User: The target is a bacterial cupin domain: MSTDEYYFKEGCFIQEWHNAPDDETVSVAHVRVEPRQTTKLHALTATTERYIMLQGRGQVTVGSKSWLVEAGDVVVIPPDQAQAIENLEDQDLVFLAVCTPRFDIENYQELQP
The starting nanobody is: QVQLVETGGGLVQPGGSLRLSCTASGFTFSESVMNWVRQAPGKGLEWLSGIIATSGVGYYADSVKGRFTISRDNAKNTLYLQMNSLQPDDTAVYFCAKPAEELPDPYADDVDFAYWGQGTQVTVSS

A model of the two together, with the target as the first chain:
Amino acid sequence: MSTDEYYFKEGCFIQEWHNAPDDETVSVAHVRVEPRQTTKLHALTATTERYIMLQGRGQVTVGSKSWLVEAGDVVVIPPDQAQAIENLEDQDLVFLAVCTPRFDIENYQELQP
Amino acid sequence: QVQLVETGGGLVQPGGSLRLSCTASGFTFSESVMNWVRQAPGKGLEWLSGIIATSGVGYYADSVKGRFTISRDNAKNTLYLQMNSLQPDDTAVYFCAKPAEELPDPYADDVDFAYWGQGTQVTVSS
Repeated sequence: MSTDEYYFKEGCFIQEWHNAPDDETVSVAHVRVEPRQTTKLHALTATTERYIMLQGRGQVTVGSKSWLVEAGDVVVIPPDQAQAIENLEDQDLVFLAVCTPRFDIENYQELQP
Repeated sequence: QVQLVETGGGLVQPGGSLRLSCTASGFTFSESVMNWVRQAPGKGLEWLSGIIATSGVGYYADSVKGRFTISRDNAKNTLYLQMNSLQPDDTAVYFCAKPAEELPDPYADDVDFAYWGQGTQVTVSS
């Protein structure tokens, strides 16, 4: 693991596996959502995000749609689309968040207070 | 069989307000994202707002943000759209819509819905 895990304002625990200024093309974060929690609705400007589901079952919202996901599924979130995910189970929901280009907090848009 | 029925449309003066309702049946309403879409005369479909099932948080197109409020009452299987500060450009047929339960194409149009109501007319005119 590249860094320590921290709690992020959207309601999940983040560990940055790769997010370096000298690689603008991609970032990878390990994300853990506690049982029955839902991340806050947000969007990323000019950034495609992919959730690569590793553990648990969730209900994901992307833009105008929502559906069930489980380990092995990949969620594609086009730029500027509203996104949130709920952990439907009593165990941690775990996925990788892959951003292209790399995640930059200046592109993060809160859609929920 | 999924059914969506919009009500509450009508004629209103500029600056006025209306509340639209959409009564749903044939699916588990509390588990679905619900959406409002409109079609102005001679124009394409415009997505306005969605509301997520779990937290009930609404989100909006820029054209209506701050004026329109989406809400839901899961006990009544009803979706609402409170429309304030209405202007002539808001004249349209308003639809509630729900996505398919299948895995969606993430690059599909933001109005690519499987189920639609028949719509309710809103006319803003002096």
Where do they meet?

Model: The nanobody is modelled against target strands carrying Gln59, Thr61, Lys65 to Trp67 and Glu86, and loop residues including Ser64. Numbering is sequential along each chain, not an antibody scheme. All structures and binding effects here are predictions, so experiments might show something different.

User: True or false: the N35Y, P106F, Y107V variant is predicted to outperform the starting design.

Model: False, it is predicted to fall far behind. In CDR1, Asn35 hydrogen-bonds to the target's Ser64 backbone, while Pro106 and Tyr107 in CDR3 rest on the target's Val76 and Pro78. The variant has no reliable pose, and no single mutation can be blamed.

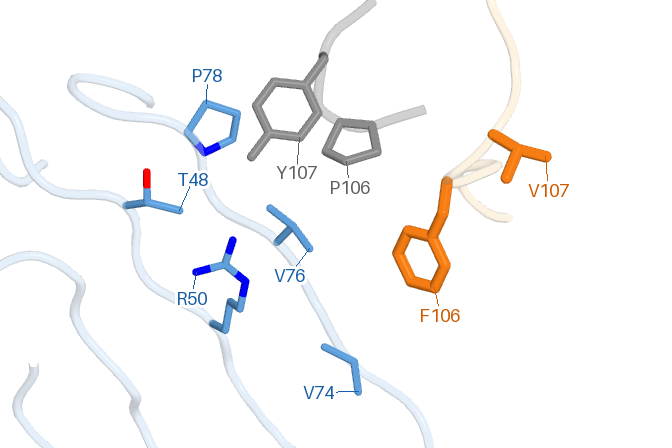
P106F and Y107V overlaid on the earlier pose near target Val76 and Pro78, with old side chains gray, new ones orange and target residues blue. In every panel, a dashed line is a polar contact in that particular model; some don't hold up in repeat predictions, and the text doesn't count them.

User: Which better describes P99L: a stronger predicted binder than the running best, or a weaker one?

Model: A much weaker one, as modelled. Pro99 in CDR3 lies against the target's Lys65, and with leucine the nanobody cannot be placed confidently. Proline restricts the backbone, so it may help shape this loop.

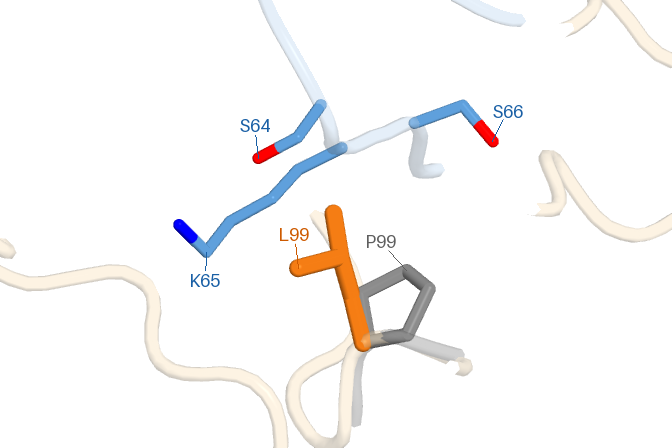
P99L overlaid on the earlier pose, with target Ser64, Lys65 and Ser66.

User: Claim: G58K is predicted to bind better than the running best. Agree or disagree?

Model: Disagree; its predicted binding is far worse. Gly58 in CDR2 has no stable target contact and the variant's pose is uncertain, so contacts don't explain this. Perhaps the local fold needs glycine's small size or flexibility.

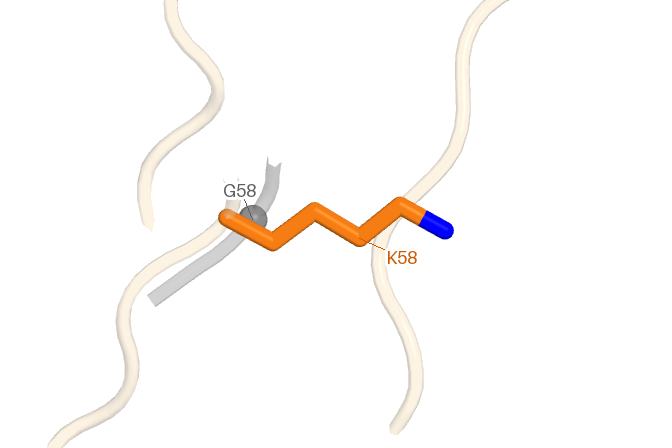
G58K overlaid on the earlier pose, with no target residue near enough to draw.

User: Tell me what P104D does to predicted affinity.

Model: It lowers it sharply. Pro104 in CDR3 nestles against the target's Lys65 and Trp67, whereas the aspartate variant has no dependable pose. A carboxylate might seem suited to lysine, but proline's rigid, nonpolar ring probably fits better beside tryptophan.

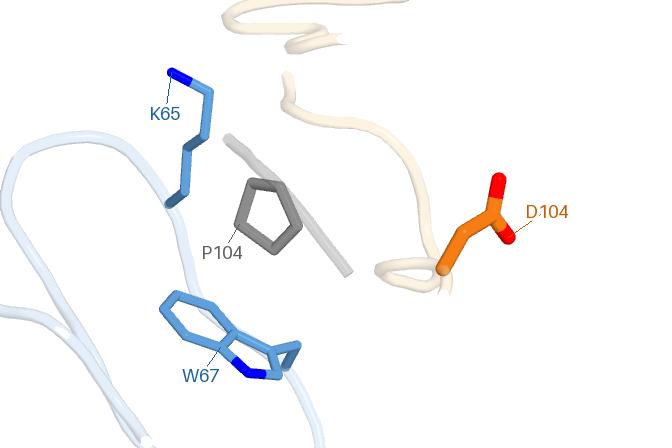
P104D overlaid on the earlier pose, with target Lys65 and Trp67.

User: State whether D110Y is predicted to be favourable or unfavourable for binding.

Model: Unfavourable. Asp110 in CDR3 hydrogen-bonds through its backbone to the target's Ser64, and tyrosine leaves the pose unresolved. Tyrosine has the same backbone atoms, so the cost may come from its bulk or the lost charge altering the loop.

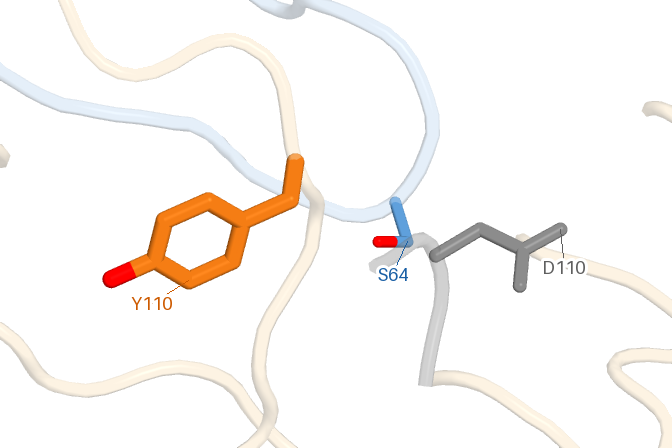
D110Y overlaid on the earlier pose, with target Ser64.

User: True or false: F113D is expected to outperform the running best.

Model: False, it is expected to underperform badly. Phe113 in CDR3 sits against the target's Ser64, and no trustworthy pose emerges with aspartate. Swapping an aromatic ring for a small charged group may remove packing that supports the base of the loop.

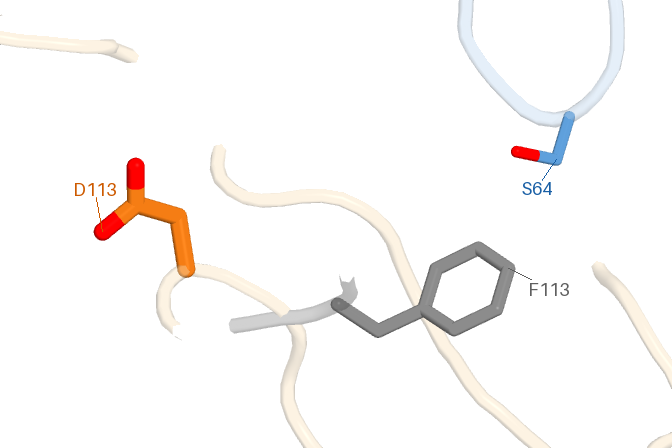
F113D overlaid on the earlier pose, with target Ser64.

User: Is Y107L a stronger predicted binder than the running best, or a weaker one?

Model: A much stronger one in the predictions, and it becomes the running best. Tyr107 in CDR3 rests on the target's Val76 and Pro78, while Leu107 makes no lasting target contact. Elsewhere, the binder's Thr54 gains packing against the target's Thr38. The nanobody may settle differently, but the contacts don't fully explain so large a gain.

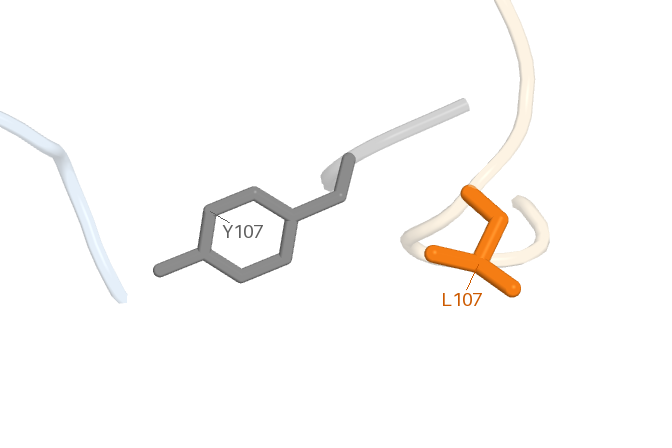
Y107L with the old binder overlaid on the new pose and no target residue near enough to draw.

User: Claim: adding A53S gives a better predicted binder. Agree or disagree?

Model: Disagree; it is predicted to bind far worse. In the running best, the backbone of Ala53 in CDR2 hydrogen-bonds to the target's Glu86. With serine the pose is unreliable. The added hydroxyl may compete for hydrogen bonds or disturb the turn presenting that backbone.

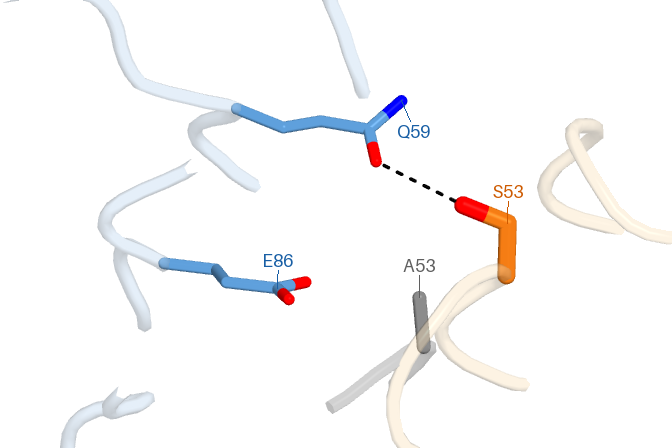
A53S with target Gln59 and Glu86.

User: Tell me what I52L does to computed affinity.

Model: It raises it, and Leu52 joins Leu107 in the running best. Both isomers at this CDR2 position touch the target's Thr61 and Glu86. The binder's Val33 gains a backbone hydrogen bond to target Gln59, and its Ser55 now meets target Thr38, while its Thr54 loses packing on Thr38 and Glu86. Moving the side chain's branch outward may let the neighbouring loops seat better.

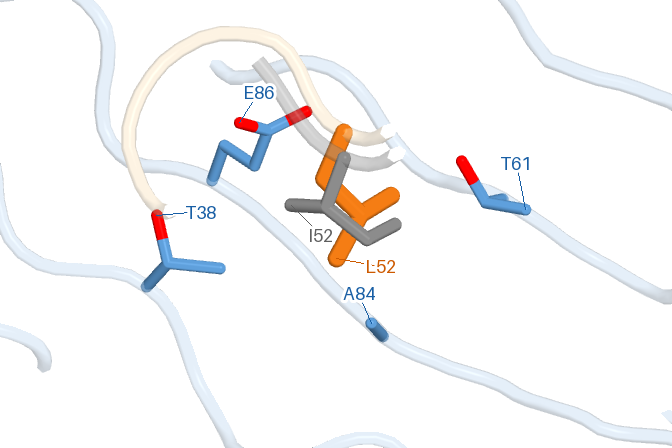
I52L with target Thr38, Thr61, Ala84 and Glu86.

User: State whether L52K is favourable or unfavourable for modelled binding.

Model: Strongly unfavourable. Leu52 fits against the target's Thr61 and Glu86, but the lysine variant has no convincing placement. Although lysine could in principle pair with glutamate, this spot seems to prefer nonpolar packing to a partly buried charge.

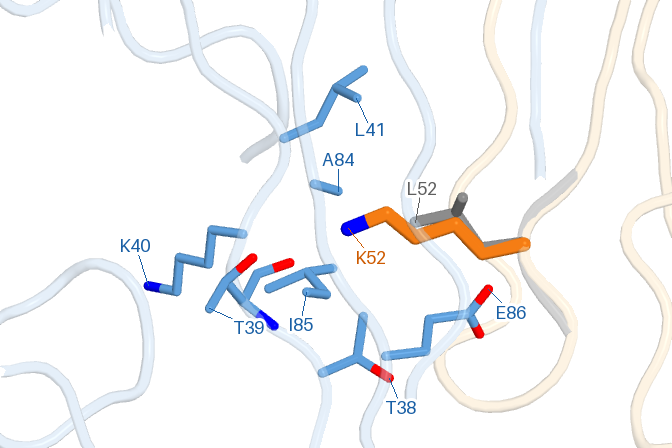
L52K overlaid on the earlier pose, with target residues including Thr38, Leu41, Ala84 and Glu86.

User: True or false: the A53P, V57Y, E101D variant is predicted to beat the running best.

Model: False, it is predicted to do far worse. Proline, which has no backbone NH, loses Ala53's hydrogen bond to target Glu86. Also in CDR2, Val57 touches target Gln112, while Tyr57 additionally reaches Leu41, Leu111 and Pro113 and hydrogen-bonds to the Leu111 backbone. In CDR3, Glu101 pairs backbone to backbone with target Leu68, but Asp101 only grazes Trp67 and Leu68.

CDR1 shifts too, gaining hydrogen bonds to target Ser64 and Ser66 but losing Glu31's salt bridge to target Arg36 and Val33's contacts with target Gln59. Proline is a plausible cause, though this variant doesn't isolate it.

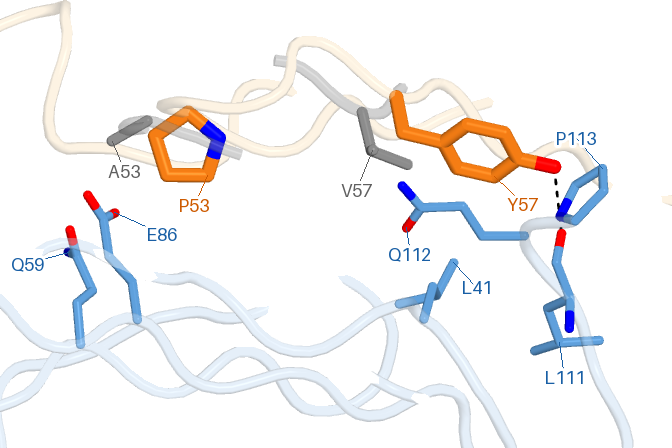
V57Y and A53P with target Leu41, Gln59, Glu86 and Leu111 to Pro113.

User: Which describes A108W: a stronger predicted binder than the running best, or a weaker one?

Model: A weaker one, as computed. Ala108 in CDR3 makes a backbone hydrogen bond to the target's Lys65. Trp108 hardly reaches that lysine, which bonds to the backbone of the binder's Asp109 instead. The large ring probably shifts the loop without adding useful packing.

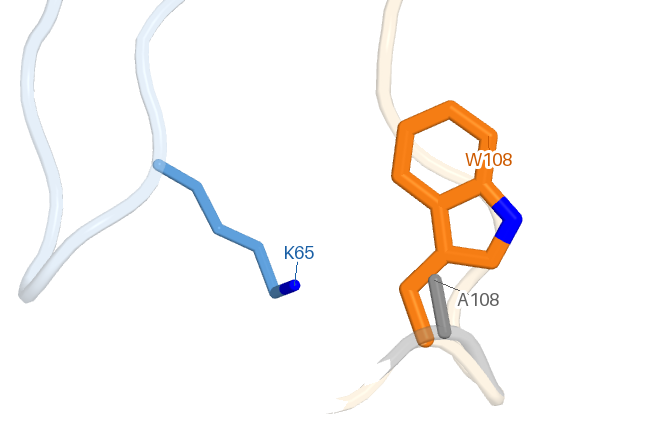
A108W with target Lys65.

User: Claim: the L52V, A53L, F113I variant is a better predicted binder than the running best. Agree or disagree?

Model: Disagree; it is modelled as far worse. In the running best, Leu52 lies on target Thr61 and Glu86, Ala53 bonds to that glutamate, and Phe113 only brushes target Ser64. The variant's pose is uncertain. Shortening one CDR2 side chain while enlarging the next may spoil the fit, but the three effects can't be separated.

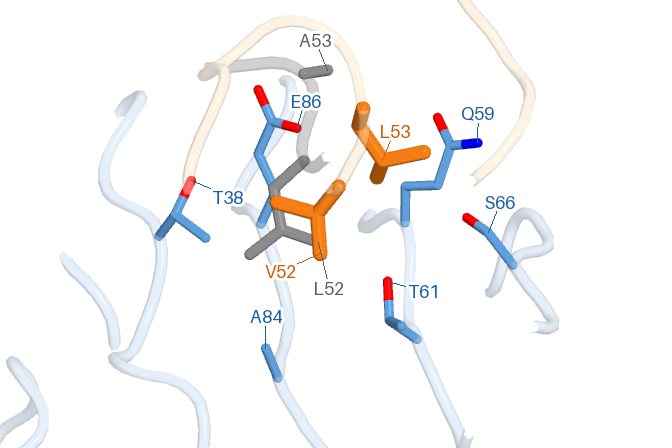
L52V and A53L with target residues including Gln59, Thr61 and Glu86.

User: Tell me what T54L, E101D and L107Y together do to predicted affinity.

Model: They raise it, and all three enter the running best. In CDR2, Leu54 gives up threonine's side-chain hydrogen bonds to target Thr38 and Glu86, keeps the backbone bond to Glu86, and lies against Arg36, Glu86 and Leu88. Asp101 preserves glutamate's backbone pairing and packing with target Leu68. Neither leucine nor the restored tyrosine at binder position 107 holds a steady contact.

Leu54 is the likeliest contributor, since it can cover a target leucine and the carbon stretches of charged side chains, but no variant tests it alone.

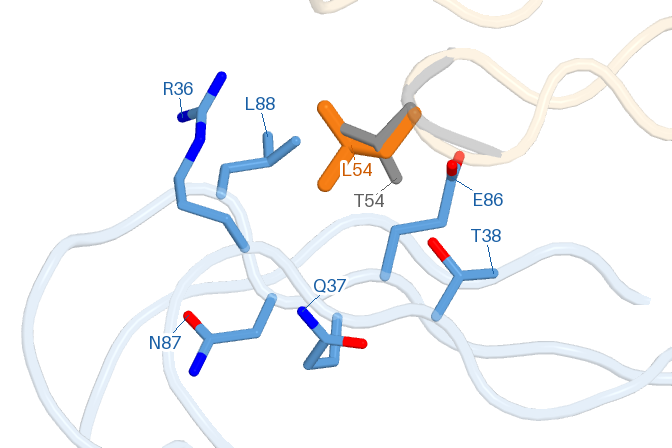
T54L with target residues including Arg36, Thr38, Glu86 and Leu88.

User: State whether combining L52G, S55T and D110L is favourable or unfavourable for predicted binding.

Model: Very unfavourable. Beforehand, Leu52 contacts target Thr61 and Glu86, Ser55 touches target Thr38, and Asp110's backbone bonds to target Ser64. Afterwards, the complex can't be modelled with confidence. Glycine may leave a gap, and replacing Asp110 is costly in D110Y too, but each mutation's share is unknown.

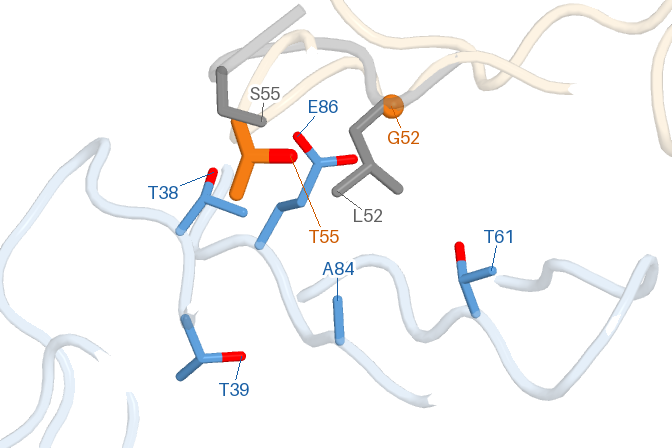
L52G and S55T overlaid on the earlier pose, with target residues including Thr38, Thr61 and Glu86.

User: True or false: the V33I, N35D, A100Y variant is expected to outperform the running best.

Model: False, it is expected to underperform. Ile33 in CDR1 keeps valine's packing on target Gln59 and Ser66 but loses the backbone hydrogen bond to Gln59. Before and after, binder position 35 only skims target Ser64, as position 100 in CDR3 does Ser66 and Trp67. The binder's Ser55 gains a backbone bond to target Glu86 and its Val57 reaches target Leu41, but its Leu52 leaves target Thr61. Together the mutations may seat the loops less well.

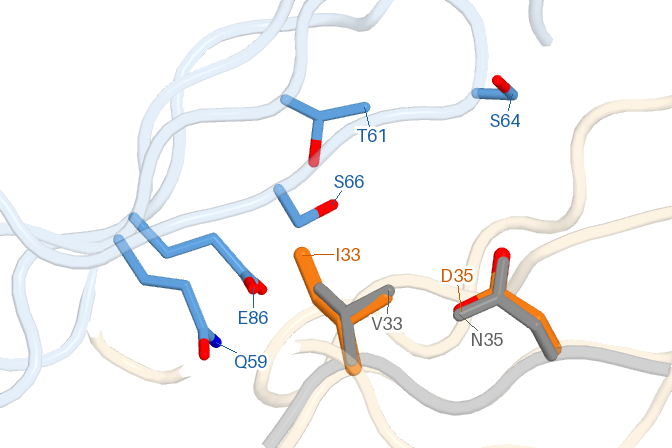
V33I and N35D with target Gln59, Thr61, Ser64, Ser66 and Glu86.

User: Which design is best overall?

Model: The one carrying I52L, T54L and E101D, with position 107 back at tyrosine. It is predicted to bind far better than the start, in a confidently modelled pose.

Its sequence is: QVQLVETGGGLVQPGGSLRLSCTASGFTFSESVMNWVRQAPGKGLEWLSGILALSGVGYYADSVKGRFTISRDNAKNTLYLQMNSLQPDDTAVYFCAKPADELPDPYADDVDFAYWGQGTQVTVSS

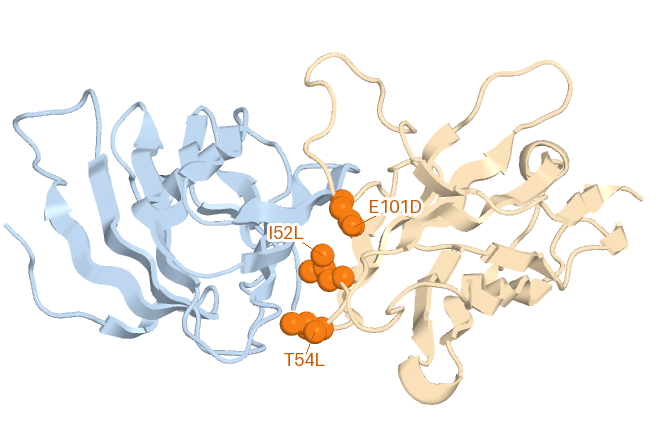
The whole final complex, with the target pale blue, the binder pale orange and the side chains changed by I52L, T54L and E101D as orange spheres.

User: What does this target want from a binder?

Model: The predictions favour nonpolar packing surrounded by backbone hydrogen bonds. In CDR2, that means leucine at 52 against target Thr61 and Glu86, a small alanine at 53, and probably leucine at 54 beside target Arg36 and Leu88. The binder's Ser55, Val57, Tyr59 and framework Trp47 extend the contact. In CDR1, acidic Glu31 pairs with target Arg36, and compact Val33 meets target Gln59 and Ser66.

In CDR3, they favour prolines at 99 and 104, which with Leu103 cover target Lys65 to Trp67. The backbones of binder residues 101, 108 and 110 bond to target Leu68, Lys65 and Ser64 respectively, and either acidic residue can make that bond at 101. Position 107 appears to depend on context.

The predictions argue against lysine at 52 or 58, aspartate at 104 or 113, replacing Ala53 or Pro99, and large aromatic rings at 108 or 110. Even where a contact runs through the backbone, the choice of side chain can change predicted binding.